# Mutating an antibody Fv against a Rhodoblastus HPt domain-containing protein

The target is an HPt domain-containing protein from Rhodoblastus, possibly just one domain of it. The site is a mostly helical surface rich in charged side chains.

Target sequence: MSLAHDEQNRSAPSCPIDLVHLSRQTMGDRALEHEVLALFERQASHIGGKLTTLETGADHVVRADLAHKLKGSARAVGAFAVAKAAENYEHSARAGLMRAMDSRQLQEALAEALGALRELNG

Starting Fv: VH: EVQLVESGGDLVKPGGSLKLSCAASRFNFRDSIMSWVRQTPDKRLEWVATIYLNPYDTYYPDSVKGRFTISRDNAKNTLYLQMSSLRSEDTAMYYCARRRISALAYWGQGTSVTVSS VL: DVVMTQTPLSLPVSLGDQASISCRSSQSLLDSNGNTYLHWYLQKPGQSPKVLMYKVSNRFSGVSDRFSGSGSGTDFTLKISRVEAEDLGVYFCSQYSYGRYTFGAGTKLELK

Predicted complex (target, then binder):
């Protein structure tokens, strides 16, 4: 089931995945959309899990690299709130400045995107 | 659908301690930001704690900071609120809630805490 | 902290009436990303609060289109076009900013 099929049940401006972008990237191929979203879900879950198990203040380069990878994956599928939060997180981490607001905004964006993907698939 | 069931509310004396639990089911608890909110006898609502995806990232209002600790056990799908140095003004119905779009979108039934001599 | 002021505190109605509830914040709720996290909740008698509206004007899933929200900055309004028995209860507005929630005191919608 693709997010495009379910858009009647969601207010347009609050969808965590930009369905127009996704459709353009996949040329409207619903099977490819599903595969791309499934890959993003797995990668975002994996990176989210790693970020929650890393010690506070440890290895900010590892944190930045994980955020960079998440940013790219999110842009590819149209999860632009995740991508923007990951970009801010990456920038702070590379500077050695882990701000609570940047981390919380990333966690909020991840919670929304993963929740939407998993609940729609359930 | 989302299900949240609080427990552990009790009658305690001022200065006492109490630990509340919230059993979560029918959603991905690990990837959810969770909060505690209380409703005092005059029916006013007050946010009391939030825990993020990183379980070390917690946040509290000044009214409870230093006395209350929110925690989560993702393996058990359970949210906790450890309360200490309880005061009569902590008397309330305590709800756990799942955050969506920065709203407290899903609430449990609540568990009642009474702090009285 | 951001103070949320609701008026009226009690709103007697007849079924079928229009109803309007006001919520005012002590400071603007427009954030730096252009979002306004002003939410509405309904607590029916004997129940826990349930989310009704999010981000000013968006209905949560399953909420009747008889509910509409409006406003900006510091002034917000919830309207019910035709009150039904299931709408009775206490309405709370809330704001979220910088990780913190604050709530209005509630408006009790009740039969005359």
């Amino acid at each position: 089931m693709s997010l495009a099929h379910d858009e009647q049940n969601r207010s347009a401006p609050s969808c965590p995945i930009d369905l127009v972008h996704l459709s353009r990237q996949t040329m409207g191929d619903r099977a490819l959309e599903h595969e791309v979203l499934a890959l993003f879900e797995r990668q975002a879950s994996h990176i989210g899990g790693k970020l929650t198990t890393l010690e506070t203040g440890a290895d900010h380069v590892v944190r930045a690299d994980l955020a960079h990878k998440l940013k790219g994956s999110a842009r590819a599928v149209g999860a632009f709130a995740v991508a923007k939060a990951a970009e801010n997180y990456e920038h702070s981490a590379r500077a050695g400045l882990m701000r609570a607001m940047d981390s919380r905004q990333l966690q909020e964006a991840l919670a929304e995107a993963l929740g939407a993907l998993r609940e729609l698939n359930g | 659908e989302v299900q949240l069931v609080e427990s552990g509310g009790d009658l305690v004396k001022p200065g006492g301690s109490l630990k509340l639990s919230c059993a979560a089911s029918r959603f991905n608890f690990r990837d959810s930001i969770m909060s505690w909110v209380r409703q005092t006898p005059d029916k006013r609502l007050e946010w009391v704690a939030t825990i993020y995806l990183n379980p070390y990232d917690t946040y509290y209002p000044d009214s409870v900071k230093g006395r209350f600790t929110i925690s989560r056990d993702n393996a058990k799908n359970t949210l906790y609120l450890q309360m200490s140095s309880l005061r009569s003004e902590d008397t309330a119905m305590y709800y756990c809630a799942r955050r969506r779009i920065s709203a407290l979108a899903y609430w449990g039934q609540g568990t009642s805490v009474t702090v009285s001599s | 902290d951001v103070v949320m002021t609701q008026t009226p505190l009690s709103l007697p109605v007849s079924l079928g009436d229009q109803a309007s509830i006001s919520c005012r914040s002590s400071q603007s709720l427009l954030d730096s990303n252009g979002n306004t996290y002003l939410h509405w909740y309904l607590q029916k008698p004997g129940q826990s609060p349930k989310v009704l509206m999010y981000k000013v004007s968006n209905r949560f899933s399953g909420v009747s289109d008889r509910f509409s929200g409006s406003g900006s900055g510091t002034d917000f309004t919830l309207k019910i076009s035709r009150v039904e028995a299931e709408d009775l209860g206490v309405y709370f507005c809330s704001q979220y900013s910088y990780g913190r929630y604050t709530f209005g005191a509630g408006t009790k919608l009740e039969l005359k």

All structures and binding outcomes here are computed predictions, not measurements. HC and LC mark the antibody's heavy and light chains, and numbering is sequential along each chain.

In the starting model, the HC CDR2 loop lies against target Arg104 and Gln107, while HC CDR3 faces target Glu108, Glu112 and Glu119. Each trial mutates the baseline, the best design so far.

## Trial 1: HC Phe27Val and Tyr52Gly

In short, the prediction for HC Phe27Val with Tyr52Gly is far worse. HC Tyr52 rests against target Arg104 and Gln107, whereas HC Phe27 has no lasting contact. Glycine removes that packing surface, but the variant cannot be placed reliably, and either mutation could be responsible. Both are dropped.

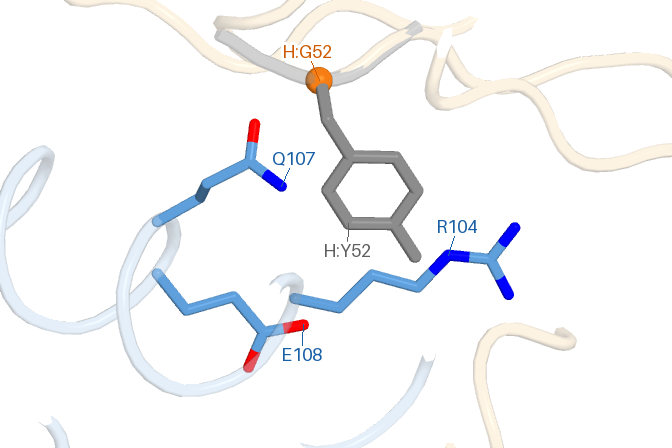
HC Tyr52Gly overlaid on the baseline pose, with the old side chain gray, the new residue orange, and target Arg104, Gln107 and Glu108 blue. These views use one predicted model apiece and draw its polar contacts as dashes; the text counts only contacts that most of the models share.

## Trial 2: HC Tyr52Arg and Tyr59Met

When HC Tyr52Arg and Tyr59Met are applied, binding is expected to weaken sharply. Both tyrosines lie against target Arg104, and no dependable complex emerges without them. Losing the rings and bringing a positive charge toward that arginine may both contribute. The baseline stands.

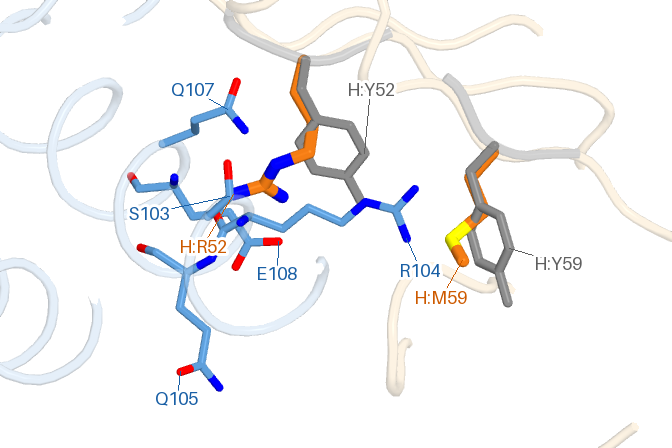
HC Tyr52Arg and Tyr59Met overlaid on the baseline pose, near target Arg104, Gln107 and Glu108.

## Trial 3: HC Tyr52Leu and Leu53Phe

Compared with the baseline, HC Tyr52Leu with Leu53Phe is predicted to reduce affinity greatly. HC Leu53 touches target Gln107 and hydrogen-bonds to it through its backbone. Leucine may replace the flat ring of HC Tyr52 poorly, or phenylalanine may crowd the loop, but the pose is too uncertain to tell. Neither is kept.

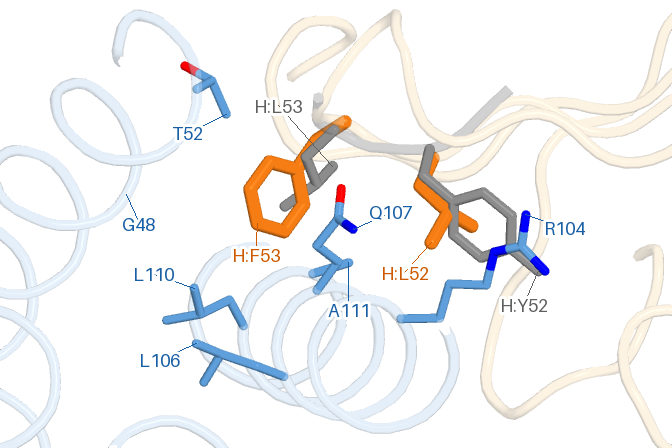
HC Tyr52Leu and Leu53Phe overlaid on the baseline pose, near target Thr52, Arg104 and Gln107.

## Trial 4: HC Asp57Leu

Summed up briefly, HC Asp57Leu is modelled as much worse. The aspartate forms a salt bridge with target Arg104 and a hydrogen bond to target Gln107. A leucine side chain can make neither, which plausibly explains why the variant finds no convincing placement. It is discarded.

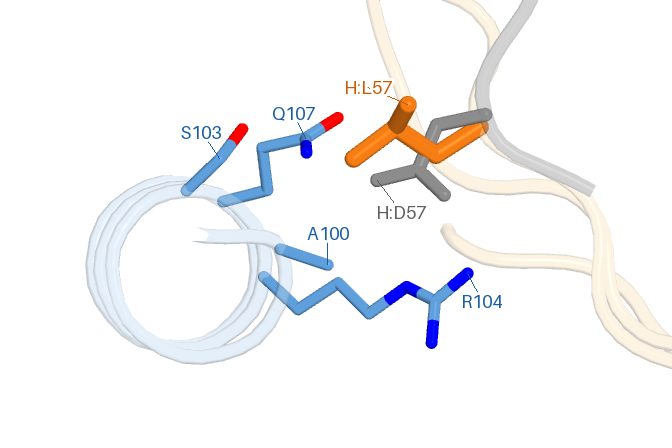
HC Asp57Leu overlaid on the baseline pose, near target Arg104 and Gln107.

## Trial 5: HC Asp31Tyr and Asp57Leu

With HC Asp31Tyr and Asp57Leu applied, predicted binding stays about the same. HC Leu57 still touches target Arg104 but loses the polar bonds. HC Tyr31 keeps the contact with target Leu114 and adds packing and a hydrogen bond to target Ser45.

Since the leucine alone is so costly in trial 4, the tyrosine appears to compensate, perhaps through those new contacts. The pair is not carried forward.

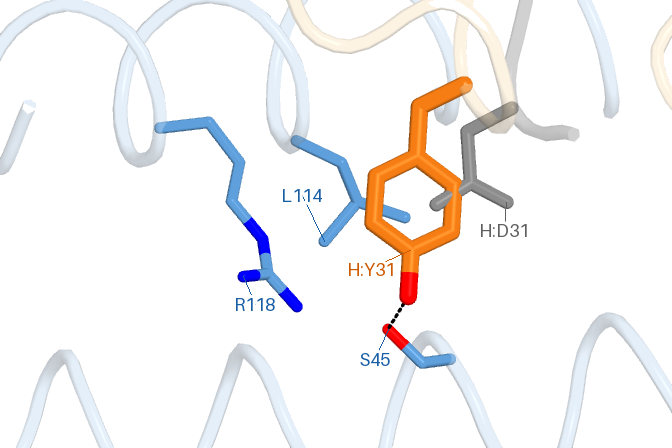
HC Asp31Tyr beside target Ser45, Leu114 and Arg118.

## Trial 6: HC Asp57Arg and Tyr59Ser

Relative to the baseline, HC Asp57Arg with Tyr59Ser is predicted to lower affinity severely. Both original residues contact target Arg104. Charge reversal could repel it while serine removes a supporting ring, though there is no trustworthy pose to confirm this. The starting design remains the baseline.

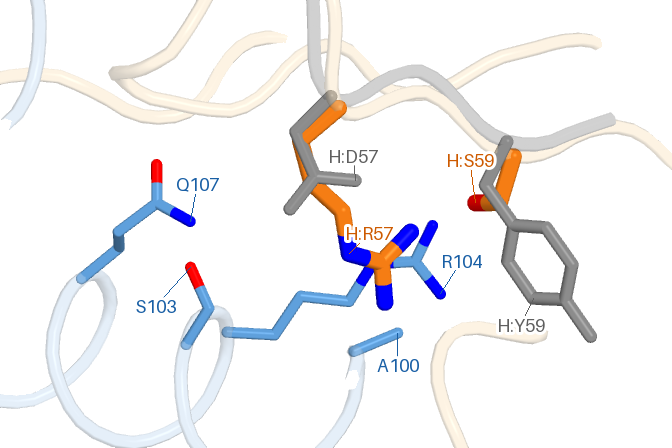
HC Asp57Arg and Tyr59Ser overlaid on the baseline pose, near target Arg104 and Gln107.

## Trial 7: HC Ile101Leu and Ser102Tyr

In a word, the prediction for HC Ile101Leu with Ser102Tyr is better. HC residue 101 retains its backbone hydrogen bond to target Glu112. Where HC Ser102 only grazes target Glu108, the tyrosine lies against target Glu112 and bonds to it through its own backbone.

The pose shifts, and HC Arg99 gains a salt bridge to target Glu112, plus packing on target Glu108 and a hydrogen bond to that residue's backbone. Closer engagement of this acidic patch probably helps, although neither mutation is tested alone. Both enter the baseline.

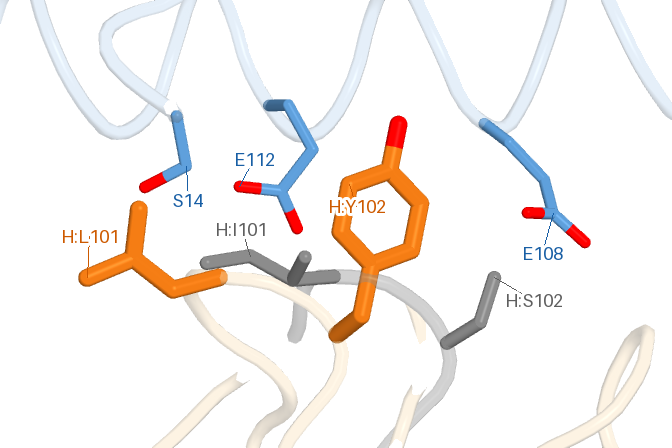
HC Ile101Leu and Ser102Tyr with target Ser14, Glu108 and Glu112.

## Trial 8: LC Arg59Lys

When LC Arg59Lys is introduced, binding is expected to remain essentially unchanged. Neither residue has a persistent target contact, and the positive charge is conserved. The baseline keeps arginine.

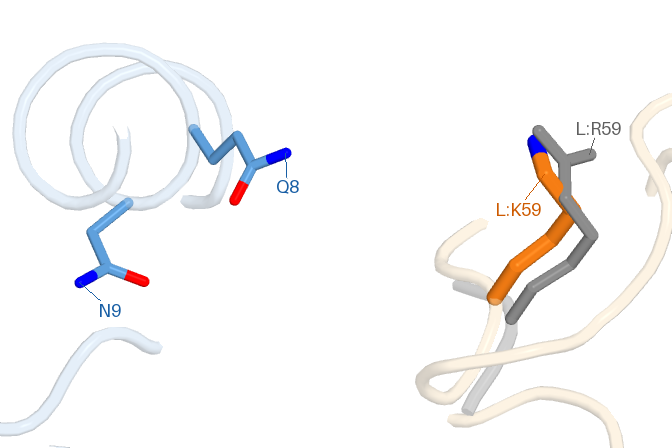
LC Arg59Lys with target Gln8 and Asn9.

## Trial 9: HC Arg99Asn and LC Phe60Glu

Against the baseline, HC Arg99Asn with LC Phe60Glu is predicted to reduce affinity. HC Arg99 forms salt bridges with target Glu108 and Glu112, while the shorter, neutral asparagine merely brushes the latter. LC residue 60 has no stable contact in either form.

As the pose shifts, HC Arg100 loses its salt bridge to target Glu112 and its contact with target Gly115, and HC Tyr102 loses its backbone bond. LC Tyr98 picks up target Gln105. Lost charge pairing seems the likeliest cause, though the mutations are not separated. Both are dropped.

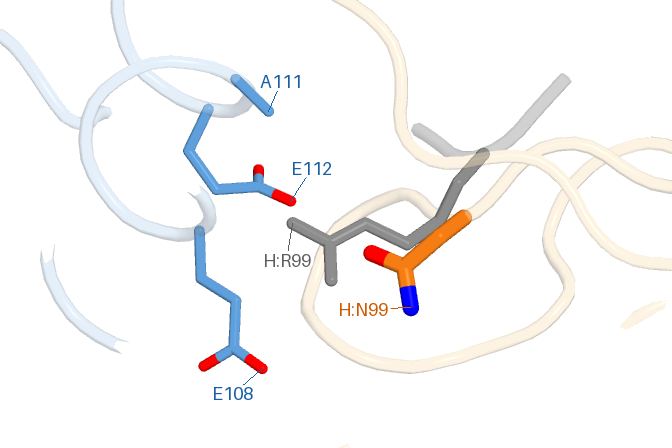
HC Arg99Asn with target Glu108, Ala111 and Glu112.

## Trial 10: LC Ser61His

The one-word forecast for LC Ser61His is neutral. Neither serine nor histidine engages the target consistently, which fits the lack of effect. The baseline is unchanged.

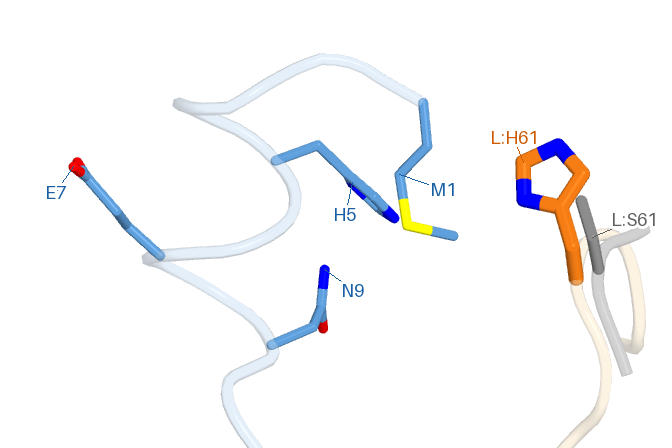
LC Ser61His with target His5, Glu7 and Asn9.

## Trial 11: HC Leu53Phe and Asn54Val

Once HC Leu53Phe and Asn54Val are made, modelled binding weakens greatly. Both original residues hydrogen-bond to target Gln107 through their backbones, and HC Asn54 also touches target Thr52 and bonds to its backbone. A larger ring and a branched, nonpolar neighbour may distort this turn, but the variant has no reliable pose. It is set aside.

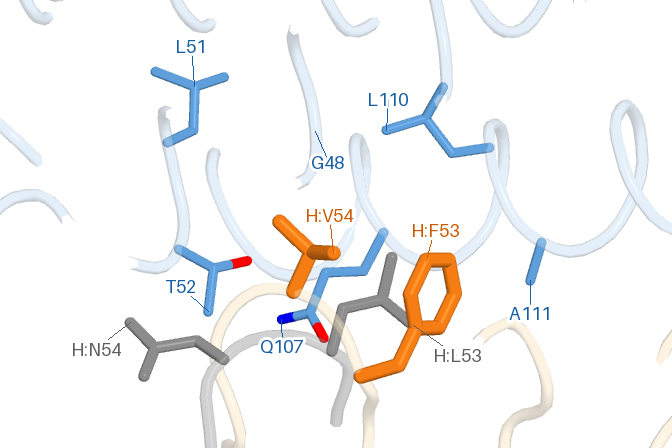
HC Leu53Phe and Asn54Val with target Thr52, Gln107 and Leu110.

## Trial 12: HC Asp57Gln and LC Lys55Leu

Compared with the baseline, HC Asp57Gln with LC Lys55Leu is predicted to lower affinity. HC Asp57 at this stage only hydrogen-bonds to target Gln107. In the variant's different pose, glutamine also bonds to that residue's backbone and touches target Ala111, while LC residue 55, previously unengaged, meets target Ser14. These added contacts do not explain the decline. Neither mutation is retained.

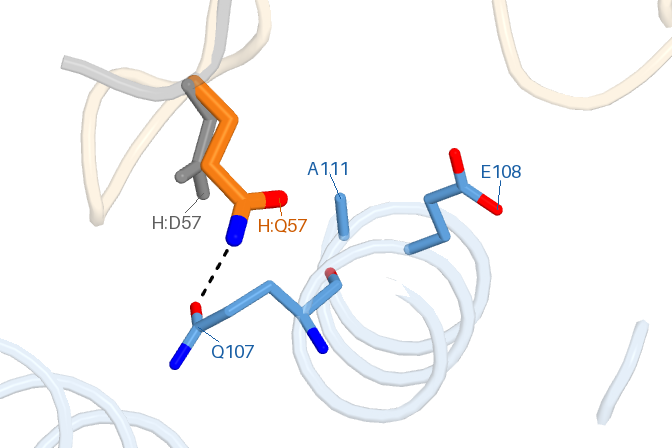
HC Asp57Gln near target Gln107, Glu108 and Ala111, with the old binder overlaid on the new pose.

## Trial 13: HC Tyr52Arg and Tyr106Arg

Put simply, HC Tyr52Arg with Tyr106Arg is predicted to be far worse. HC Tyr52 now sits against target Arg104, Gln107 and Glu108, hydrogen-bonding to the last, while HC Tyr106 only skims target Glu119. The variant cannot be positioned with confidence. Losing the better-connected tyrosine is the likelier cause, though it is not isolated. The baseline holds.

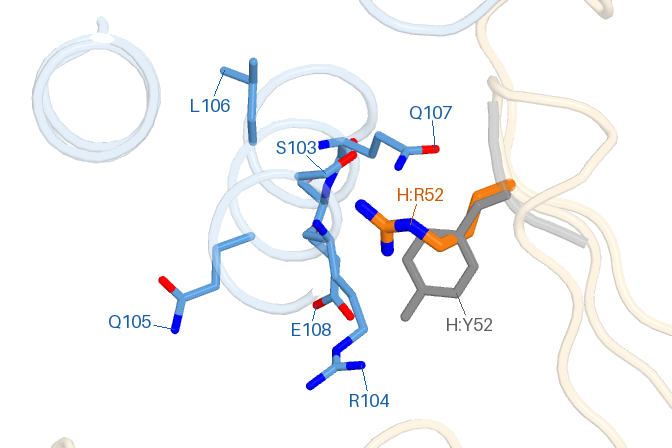
HC Tyr52Arg overlaid on the baseline pose, near target Arg104, Gln107 and Glu108.

## Trial 14: HC Asp57Thr and LC Phe60Leu

When HC Asp57Thr and LC Phe60Leu are applied, binding is expected to weaken. The antibody adopts another pose, in which threonine lacks the bond to target Gln107 and scarcely reaches target Ala111. LC Leu60 gains contact with target Leu3. The aspartate may help hold the baseline orientation, but either mutation could drive the change. Both are discarded.

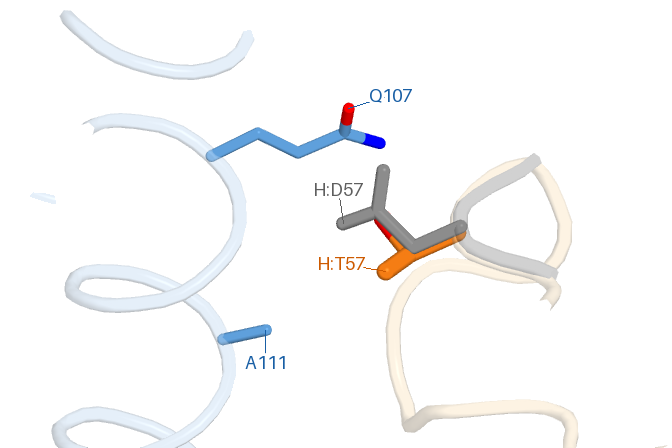
HC Asp57Thr near target Gln107 and Ala111, with the old binder overlaid on the new pose.

## Trial 15: HC Asn28Val

Relative to the baseline, HC Asn28Val is predicted to enhance affinity. Both side chains lie against target Arg118, but valine may better suit the nonpolar stretch of that arginine. HC Asp31 also gains contact with it, while hydrogen bonds are lost from HC Tyr59 to target Arg104 and from HC Arg99 to the backbone of target Glu108. Valine joins the baseline.

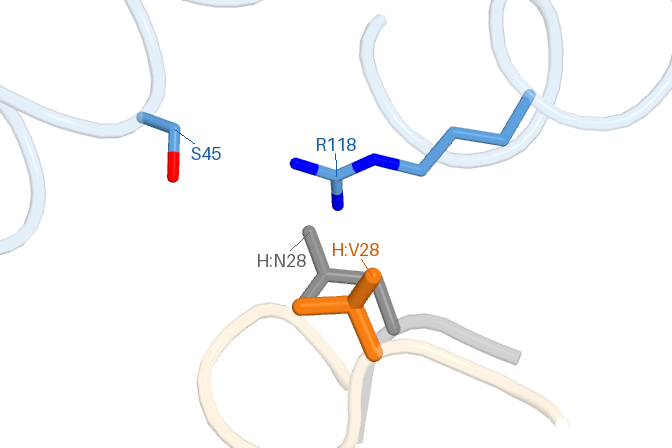
HC Asn28Val with target Ser45 and Arg118.

## Trial 16: LC Ser97Thr and Gly99Gln

In one word, the computed verdict on LC Ser97Thr with Gly99Gln is better. LC residue 97 has no sustained contact either way, but glutamine reaches target Arg104, which glycine does not. HC Tyr102 gains a hydrogen bond to target Glu108 as HC Arg99 loses its packing there. The longer side chain may account for the gain, though threonine could contribute indirectly. Both are carried forward.

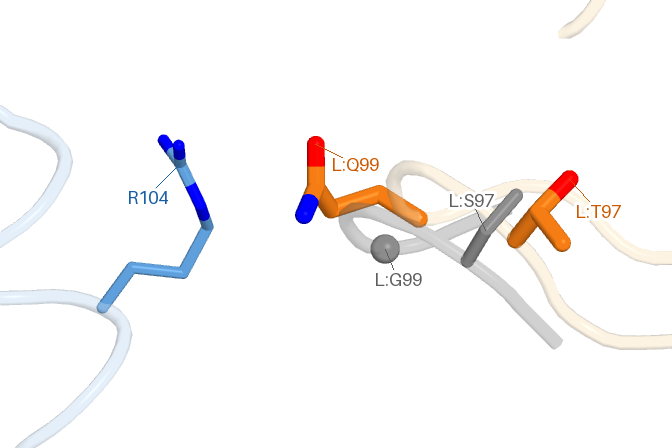
LC Ser97Thr and Gly99Gln with target Arg104.

## Trial 17: HC Leu53Ile and Asn54Pro

With HC Leu53Ile and Asn54Pro in place, predicted binding falls steeply. Both baseline residues make backbone bonds to target Gln107, and HC Asn54 also touches target Thr52 and hydrogen-bonds to target Glu55. Proline lacks an amide hydrogen and restricts the backbone, so it may disrupt this arrangement, although no credible pose is available to check. The pair is dropped.

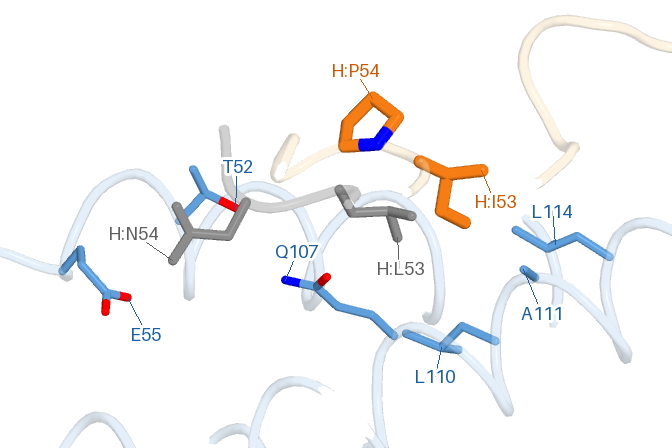
HC Leu53Ile and Asn54Pro with target Thr52, Glu55 and Gln107.

## The final design and what the target favors

The best design comes from trial 16 and carries HC Asn28Val, Ile101Leu and Ser102Tyr with LC Ser97Thr and Gly99Gln. It is predicted to bind far better than the start, with a confidently modelled interface.

Final Fv: VH: EVQLVESGGDLVKPGGSLKLSCAASRFVFRDSIMSWVRQTPDKRLEWVATIYLNPYDTYYPDSVKGRFTISRDNAKNTLYLQMSSLRSEDTAMYYCARRRLYALAYWGQGTSVTVSS VL: DVVMTQTPLSLPVSLGDQASISCRSSQSLLDSNGNTYLHWYLQKPGQSPKVLMYKVSNRFSGVSDRFSGSGSGTDFTLKISRVEAEDLGVYFCSQYTYQRYTFGAGTKLELK

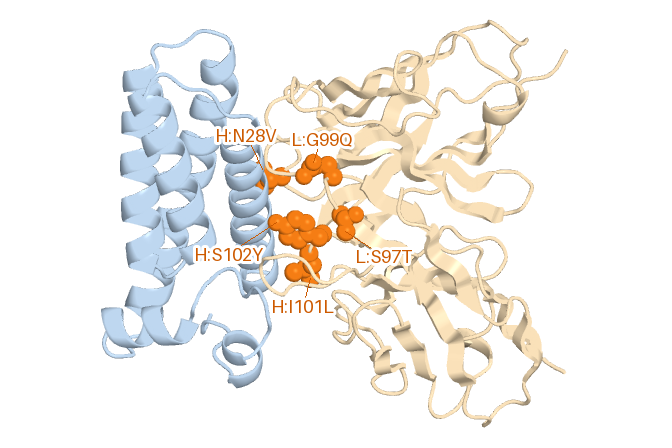
The final complex, with the target pale blue, the binder pale orange and side chains that differ from the start as orange spheres.

The predictions favor long, positive side chains facing the target's acidic patch: HC Arg99 at target Glu108, and HC Arg100 at target Glu112 and Glu119, supported by the HC Leu101 and Tyr102 pair. Around target Arg104 and Gln107, they favor aromatic HC Tyr52 and Tyr59, the short hydrogen-bond acceptor HC Asp57, and the backbone bonds of HC Leu53 and Asn54. Nonpolar HC Val28 suits target Arg118, and LC Gln99, introduced alongside LC Thr97, adds packing against target Arg104.

The main thing to avoid is disturbing HC CDR2, where every variant fares worse except the one offset by HC Asp31Tyr. Removing the charge of HC Arg99 also looks unfavorable, though much of this evidence comes from paired mutations. The changes at LC positions 59 and 61, which lack steady target contacts, bring no predicted benefit.